The target was UPF0102 protein plu4003 from Photorhabdus laumondii subsp. laumondii.

Target sequence: MKIKKLTSYLLGRNYEAQAKLFLQKQGLSFIAANVKVHGGEIDLIMKDKQTWVFIEVRFRKSGQYGDALATITRSKRKKLLHAAAVWLFQRGECFETSSCRFDICAITGQQFEWLQNAFNQNEFTR

Starting binder sequence: ELKELTKEAIESIKKRDKKSLKKAIKIGYELYLKAVENPEKYPEEQSYYVLLGGKAIKIYKELEKQ

Structure prediction before any mutation:
């Protein structure tokens, strides 16, 4: 059997869709994907009851289990926090008036690792 | 002119009434959009304007609960 390797671009798009489906099965409602603002982006926005869930989707090759939080740099967290702040503002909300959290959904081979509350909005403070 | 709009938003927030706070929220969003249009001229102002608008939103919602 000949398996064509997908480009990292195509794999990234596939993994976000896979994460969306996985999280929907966990009870989250889909809001938006691939949200881009100047200075940041959000892979997935989901809703868990009344809580906005901003999700970073990560693909990891096999053998890289158990350290999903350590793969997110401070720079990446700042960009995600900025994008979330802008997204909330566009909706007439802010971190202080909203129930929100930041999750990581890591895909390693065929396995999903979902780290809830991987970091919080307090890191946005200047 | 962004500085003048910023001053207007801050003064509106200081008034702490619902009408002034709604005005401040609109100004904060307007400032954000203007900063995005010229990102090289306003590289750090985007987050500041979002925070300014957020402060107005927070106070507005606090007044609604009273």
């Amino acid at each position: 059997m000949k398996i064509k390797k997908l480009t990292s671009y195509l794999l990234g798009r596939n993994y976000e869709a896979q994460a969306k489906l996985f999280l929907q099965k966990q009870g989250l409602s889909f809001i938006a994907a691939n949200v881009k603002v100047h200075g940041g982006e959000i892979d997935l926005i989901m809703k868990d009851k009344q809580t906005w869930v901003f999700i970073e989707v990560r693909f990891r090759k096999s053998g890289q289990y158990g350290d999903a939080l350590a793969t997110i740099t401070r720079s990446k967290r700042k960009k995600l926090l900025h994008a979330a702040a802008v997204w909330l503002f566009q909706r007439g909300e802010c971190f202080e008036t909203s129930s929100c959290r930041f999750d990581i959904c890591a895909i390693t081979g065929q396995q999903f690792e979902w780290l809830q509350n991987a970091f919080n909005q307090n890191e946005f403070t200047r | 002119e962004l500085k003048e709009l910023t001053k207007e938003a801050i003064e509106s927030i200081k008034k702490r009434d619902k009408k002034s706070l709604k005005k401040a929220i609109k100004i904060g969003y307007e400032l954000y959009l203007k900063a995005v249009e010229n990102p090289e001229k306003y590289p750090e102002e985007q987050s500041y304007y979002v925070l300014l608008g957020g402060k107005a939103i927070k106070i507005y919602k606090e007044l609604e609960k009273q």

All structures and outcomes were computed from models of the binding interface, not measured.

## Candidate 1

E1D+S47K+I59L was predicted to improve binding and became the working design. On binder helix 3, Ser47 had hydrogen-bonded to target His82. Lys47 bonded instead to the backbone of target Phe124 and Arg126, while still resting against Phe124. Binder Tyr29 also gained a backbone hydrogen bond to target Phe89, and binder Tyr32 gained packing on that residue. Positions 1 and 59 made no stable target contact, so lysine's reach is a plausible explanation, although it was not tested alone.

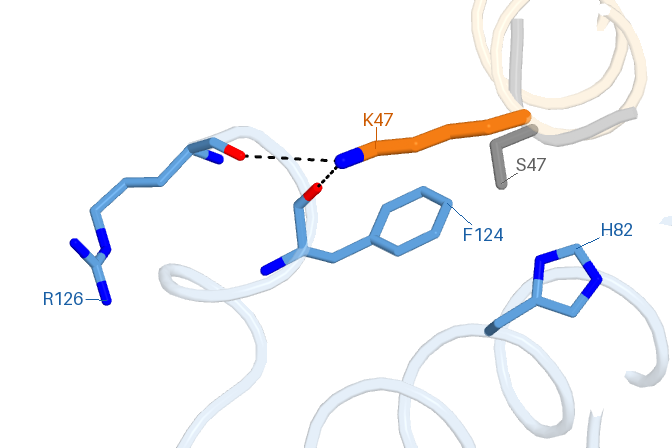
S47K with target His82, Phe124 and Arg126, showing the old side chain in gray, the new in orange and target residues in blue. The close-ups each come from a single predicted structure, whose polar contacts are dashed; the description keeps to bonds found in a majority of the models.

## Candidate 2

Q46N+K47Y+K61L was far less likely to bind, by the model, and was discarded. Binder Gln46 had hydrogen-bonded to target His38, Lys47 to the target backbone, and Lys61 had formed a salt bridge with target Glu93. The candidate could not be placed reliably, so loss of these polar contacts is only a possible cause.

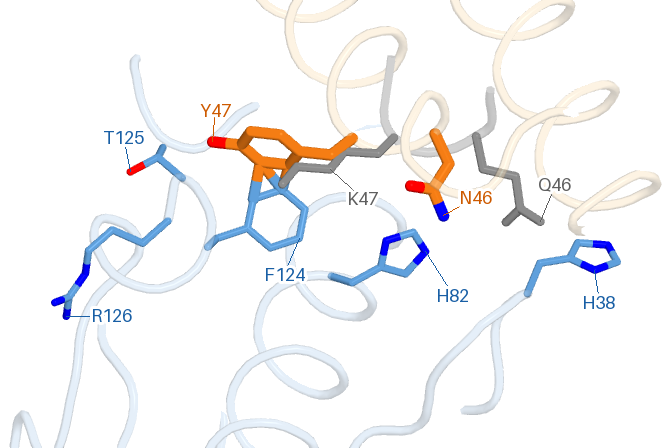
K47Y and Q46N with target His38, His82, Phe124, Thr125 and Arg126.

## Candidate 3

The predicted effect of Y32A+I57N+K58R was strongly negative. In the working design, Tyr32 lay against target Val86 and Phe89, Ile57 against target Phe89, Gly92 and Glu93, and Lys58 paired with target Glu96. Alanine and asparagine offer less nonpolar surface around Phe89, but no dependable binding arrangement emerged to support that explanation.

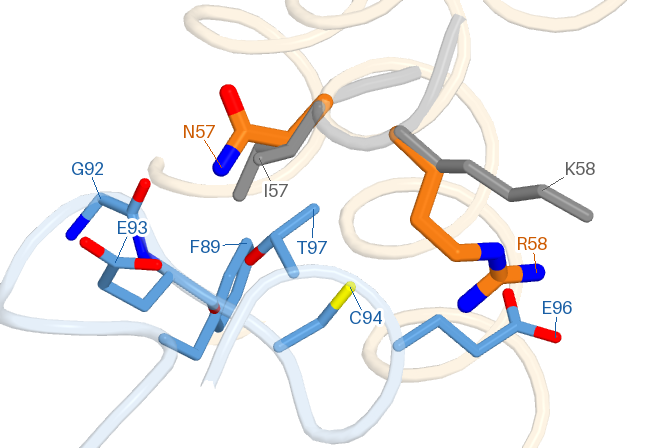
I57N and K58R, overlaid on the earlier design's pose, with target Phe89, Gly92, Glu93, Cys94, Glu96 and Thr97.

## Candidate 4

K26N was expected to help and was carried forward. Neither lysine nor asparagine at this helix 2 position touched the target consistently, so direct contacts did not explain the gain.

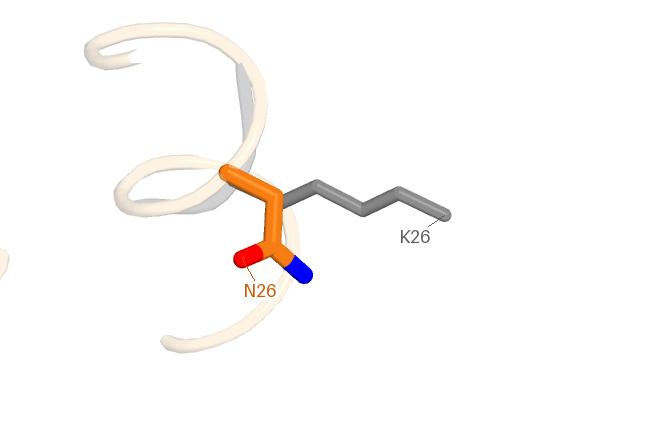
K26N, with no target residue near enough to draw.

## Candidate 5

K7E+I10K+Y29L was predicted to impair binding. Binder Tyr29 had packed against target Phe89 and hydrogen-bonded to the backbone of Phe89 and Gly92. Leucine kept only the packing, and the binder sat differently on the target. The missing hydroxyl may have mattered, although the helix 1 replacements, which lacked steady target contacts, could have disturbed the binder's fold.

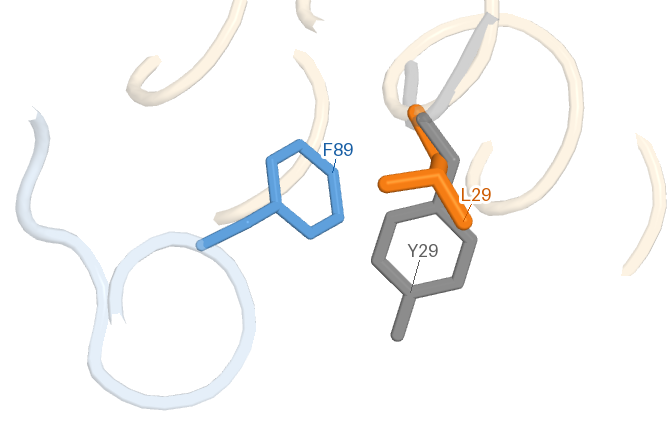
Y29L with target Phe89, the old binder overlaid on the new pose.

## Candidate 6

Q46I was expected to hurt, and the working design stayed unchanged. Isoleucine remained against target His38 but could not reproduce glutamine's hydrogen bond to it. The salt bridge from binder Lys61 to target Glu93 also disappeared, suggesting that polar contacts were given up without compensation.

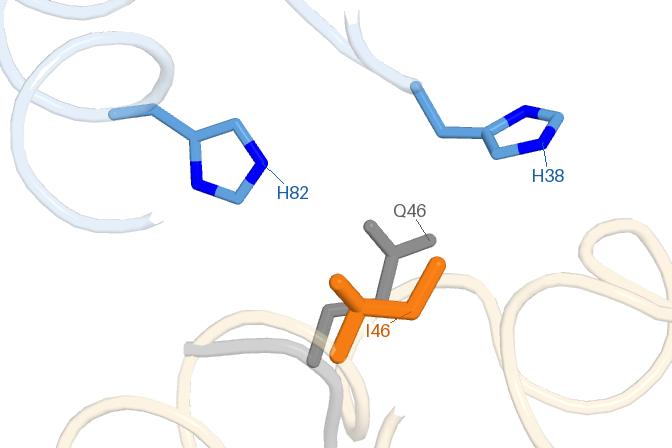
Q46I with target His38 and His82.

## Candidate 7

Q46I+V50I+G54A had a positive predicted effect and became the working design. Binder Val50 had contacted target Ala85 and Phe89, whereas the larger Ile50 spanned Val86, Phe89 and Phe124. Binder Gly54 had only grazed target Phe89 and Cys94. Alanine's methyl group now settled against Cys94, as did binder Ile57.

Binder Ile46 made little contact, Tyr29 exchanged its hydrogen bond to target Phe89 for packing on Gln90, and binder Lys61 lost its salt bridge. Since Q46I alone had been unfavorable, fuller nonpolar packing from position 50, 54 or both probably outweighed these losses.

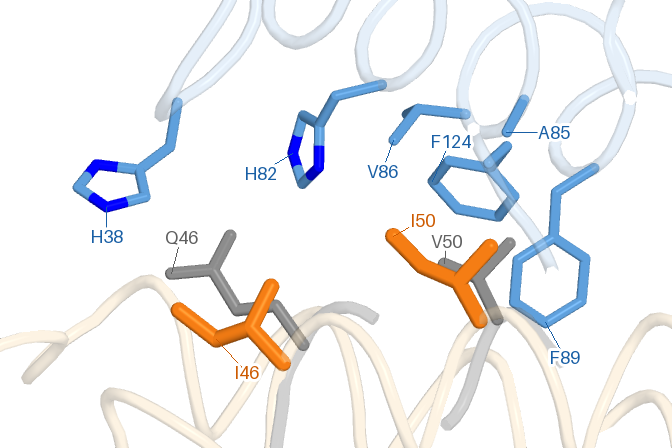
V50I and Q46I with target His38, His82, Ala85, Val86, Phe89 and Phe124.

## Candidate 8

By the model, Y29L+P39W+K61H made binding much less likely. Binder Tyr29 had contacted target Phe89 and Gln90, the loop residue Pro39 target His38, and Lys61 target Thr97. Exchanging a rigid proline for bulky tryptophan could reshape the loop, but the complex was too uncertain to single out any replacement.

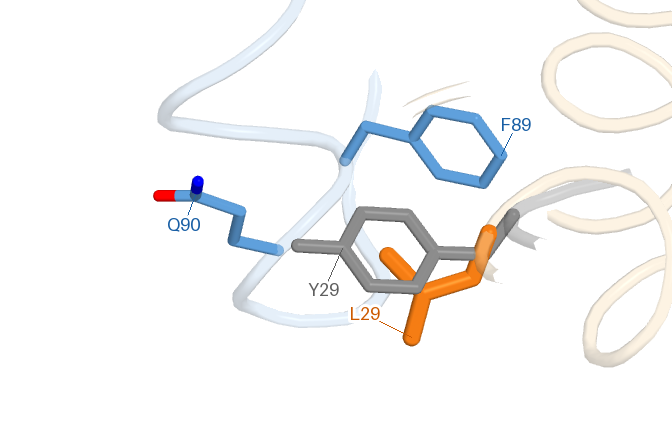
Y29L, overlaid on the earlier design's pose, with target Phe89 and Gln90.

## Candidate 9

For E37A, the predicted effect was negative. It removed a charge from binder helix 2, but neither side chain had a lasting target contact, leaving the result unexplained.

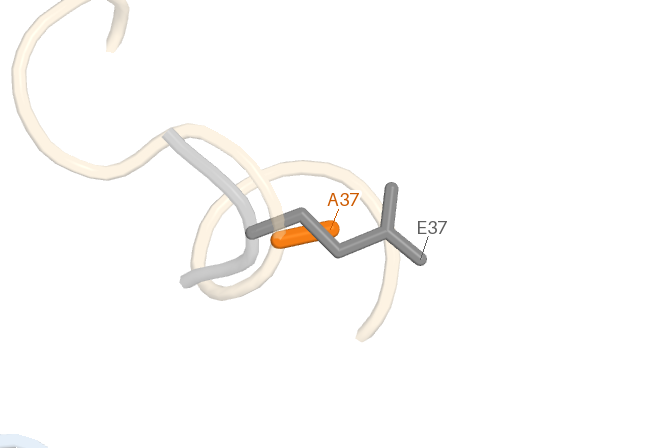
E37A, with no target residue close enough to show.

## Candidate 10

S12L+Y29R+I50V was expected to hurt binding. Binder Arg29 kept target Phe89 but lost Gln90. Valine at position 50 returned to target Ala85 and Phe89, giving up Val86 and Phe124, and binder Ile57 lost target Cys94. Position 12 made no stable contact. Thinner packing was a likely cause, though the individual replacements were not separated.

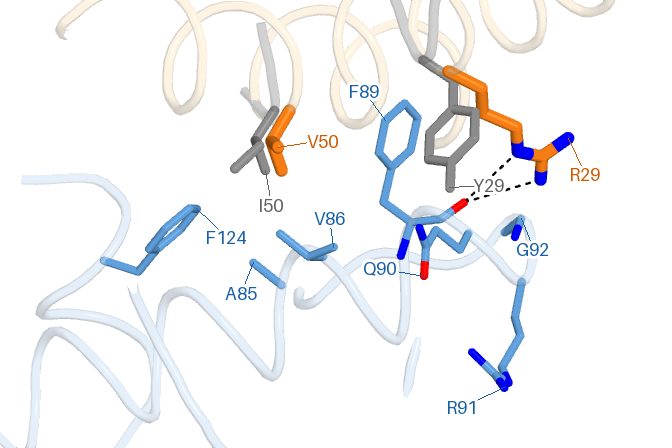
I50V and Y29R with target Ala85, Val86, Phe89, Gln90, Arg91, Gly92 and Phe124.

## Candidate 11

I46Y+K47H+I57R was predicted to impair binding severely. Binder Tyr46 packed against target His38, Gly39 and His82, where isoleucine had made little contact. His47 kept lysine's contacts with target Phe124 and added a hydrogen bond to His82. Binder Arg57 bonded to the backbone of target Phe89, Gly92 and Glu93 but lost Cys94.

Elsewhere, binder Ile50 lost target Phe124, and binder Lys58 lost its salt bridge to target Glu96. These losses, perhaps with the cost of partly burying arginine's charge, may have exceeded the value of the new hydrogen bonds.

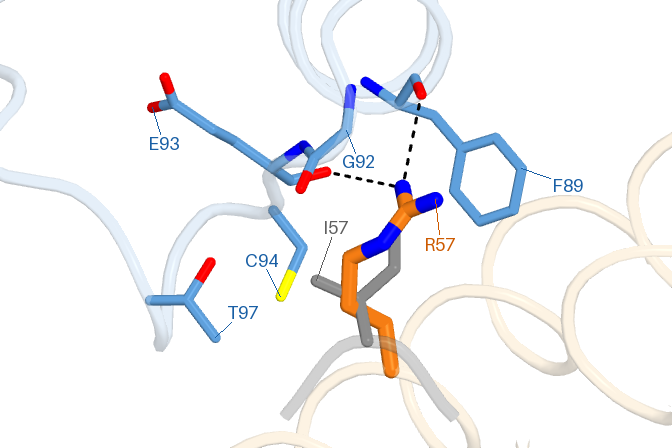
I57R with target Phe89, Gly92, Glu93, Cys94 and Thr97.

## Candidate 12

G28A left predicted binding essentially unchanged and was not adopted. Glycine and alanine at this helix 2 position both merely brushed target Phe89, so the added methyl group apparently supplied no useful packing.

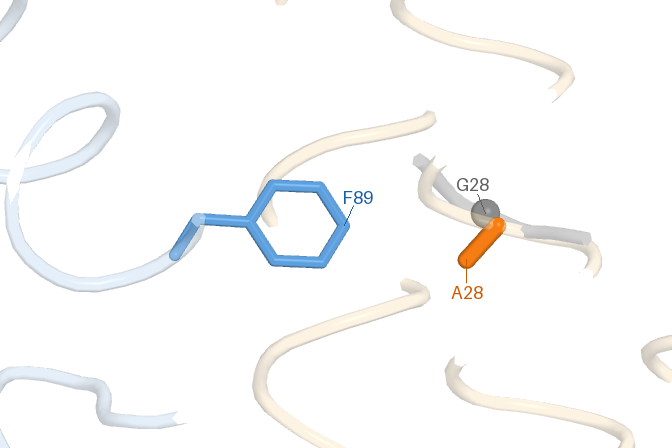
G28A with target Phe89.

## Candidate 13

The predicted effect of K23R was neutral, and lysine was retained. This was consistent with preserving a positive charge at a helix 2 position that did not steadily engage the target.

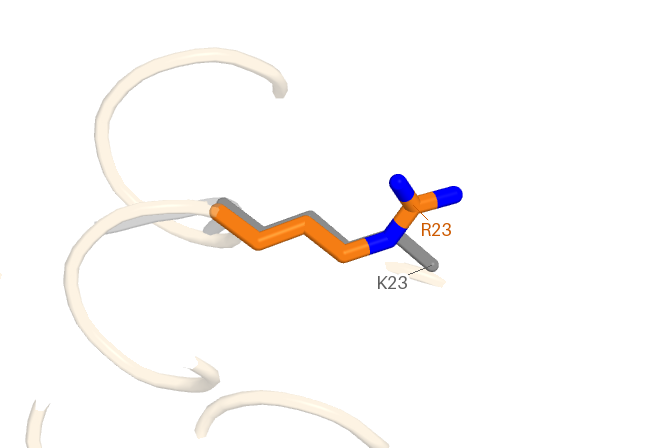
K23R, with no target residue within drawing range.

## Candidate 14

I50L made the design less likely to bind, by the model. Leucine kept target Val86 and Phe89 but no longer reached Phe124. The two side chains are equal in size and differ in branching, which suggests that shape mattered here beyond hydrophobicity.

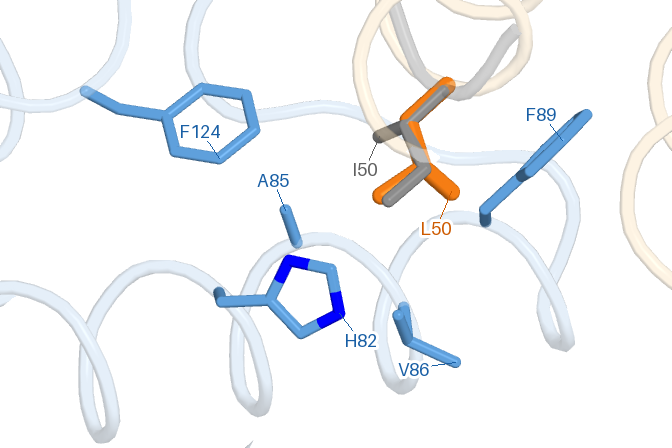
I50L with target His82, Ala85, Val86, Phe89 and Phe124.

## Candidate 15

K61L was expected to hurt substantially. Both side chains lay against target Thr97, so the contacts did not account for the drop. Lysine's charge may have complemented target Glu93 and Glu96 even without a persistent salt bridge.

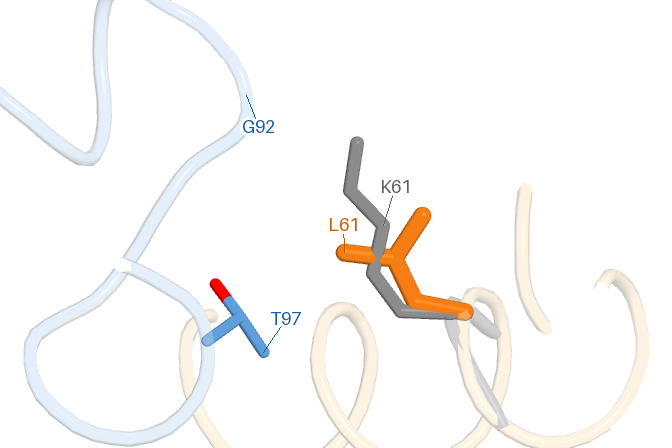
K61L with target Gly92 and Thr97.

## Candidate 16

Y29K+K47T+I57L had a large negative predicted effect. Binder Lys29 lost tyrosine's contact with target Gln90. The short Thr47 hydrogen-bonded to target His82 instead of the Phe124 backbone, much as the original serine had, and binder Leu57 lost target Phe89. New packing of binder Ile25 on target Phe89 and binder Ile46 on target His82 apparently did not compensate. The share of each replacement remained unknown.

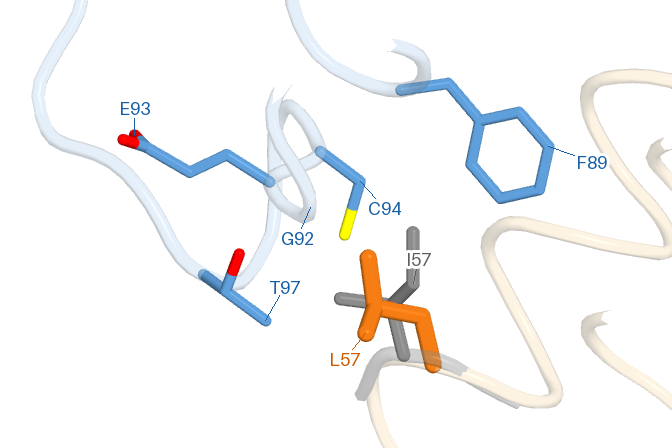
I57L with target Phe89, Gly92, Glu93, Cys94 and Thr97.

## Final design

Candidate 7 was the best overall, carrying E1D+K26N+Q46I+S47K+V50I+G54A+I59L relative to the start. By the model, it was far more likely to bind than the starting design, and its interface was predicted with confidence.

Final binder sequence: DLKELTKEAIESIKKRDKKSLKKAINIGYELYLKAVENPEKYPEEIKYYILLGAKAIKLYKELEKQ

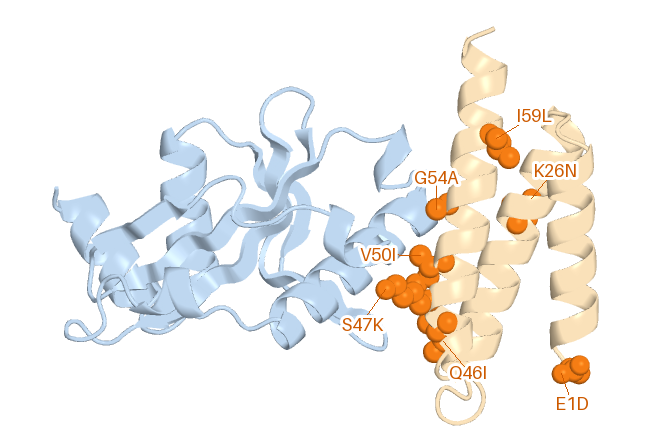
The final complex, with the target in pale blue, the binder in pale orange and side chains that differ from the start as orange spheres.

The predictions favored nonpolar packing from binder helices 2 and 3 around target Val86, Phe89, Cys94 and Phe124. Isoleucine at position 50 had the most direct support, as the only residue tried there that bridged Phe89 and Phe124. It was accompanied by a small alanine at 54, isoleucine at 57 and tyrosines at 29 and 32, all tested only in combinations. Binder Leu51 covered target Phe124, and binder Val36 and Pro39 met target His38, although their individual importance was untested.

Around this patch, the predictions favored lysines: at 47 to reach the target Phe124 backbone, at 58 to pair with target Glu96, and at 61 beside target Thr97. They disfavored leucine at 50 or 61, alanine at 37, and isoleucine at 46 without the accompanying packing changes, while preferring asparagine to lysine at 26 for no evident reason. Combinations that removed the aromatic rings at 29 or 32, or put a polar residue at 57, also fared poorly in the models, even when they added hydrogen bonds.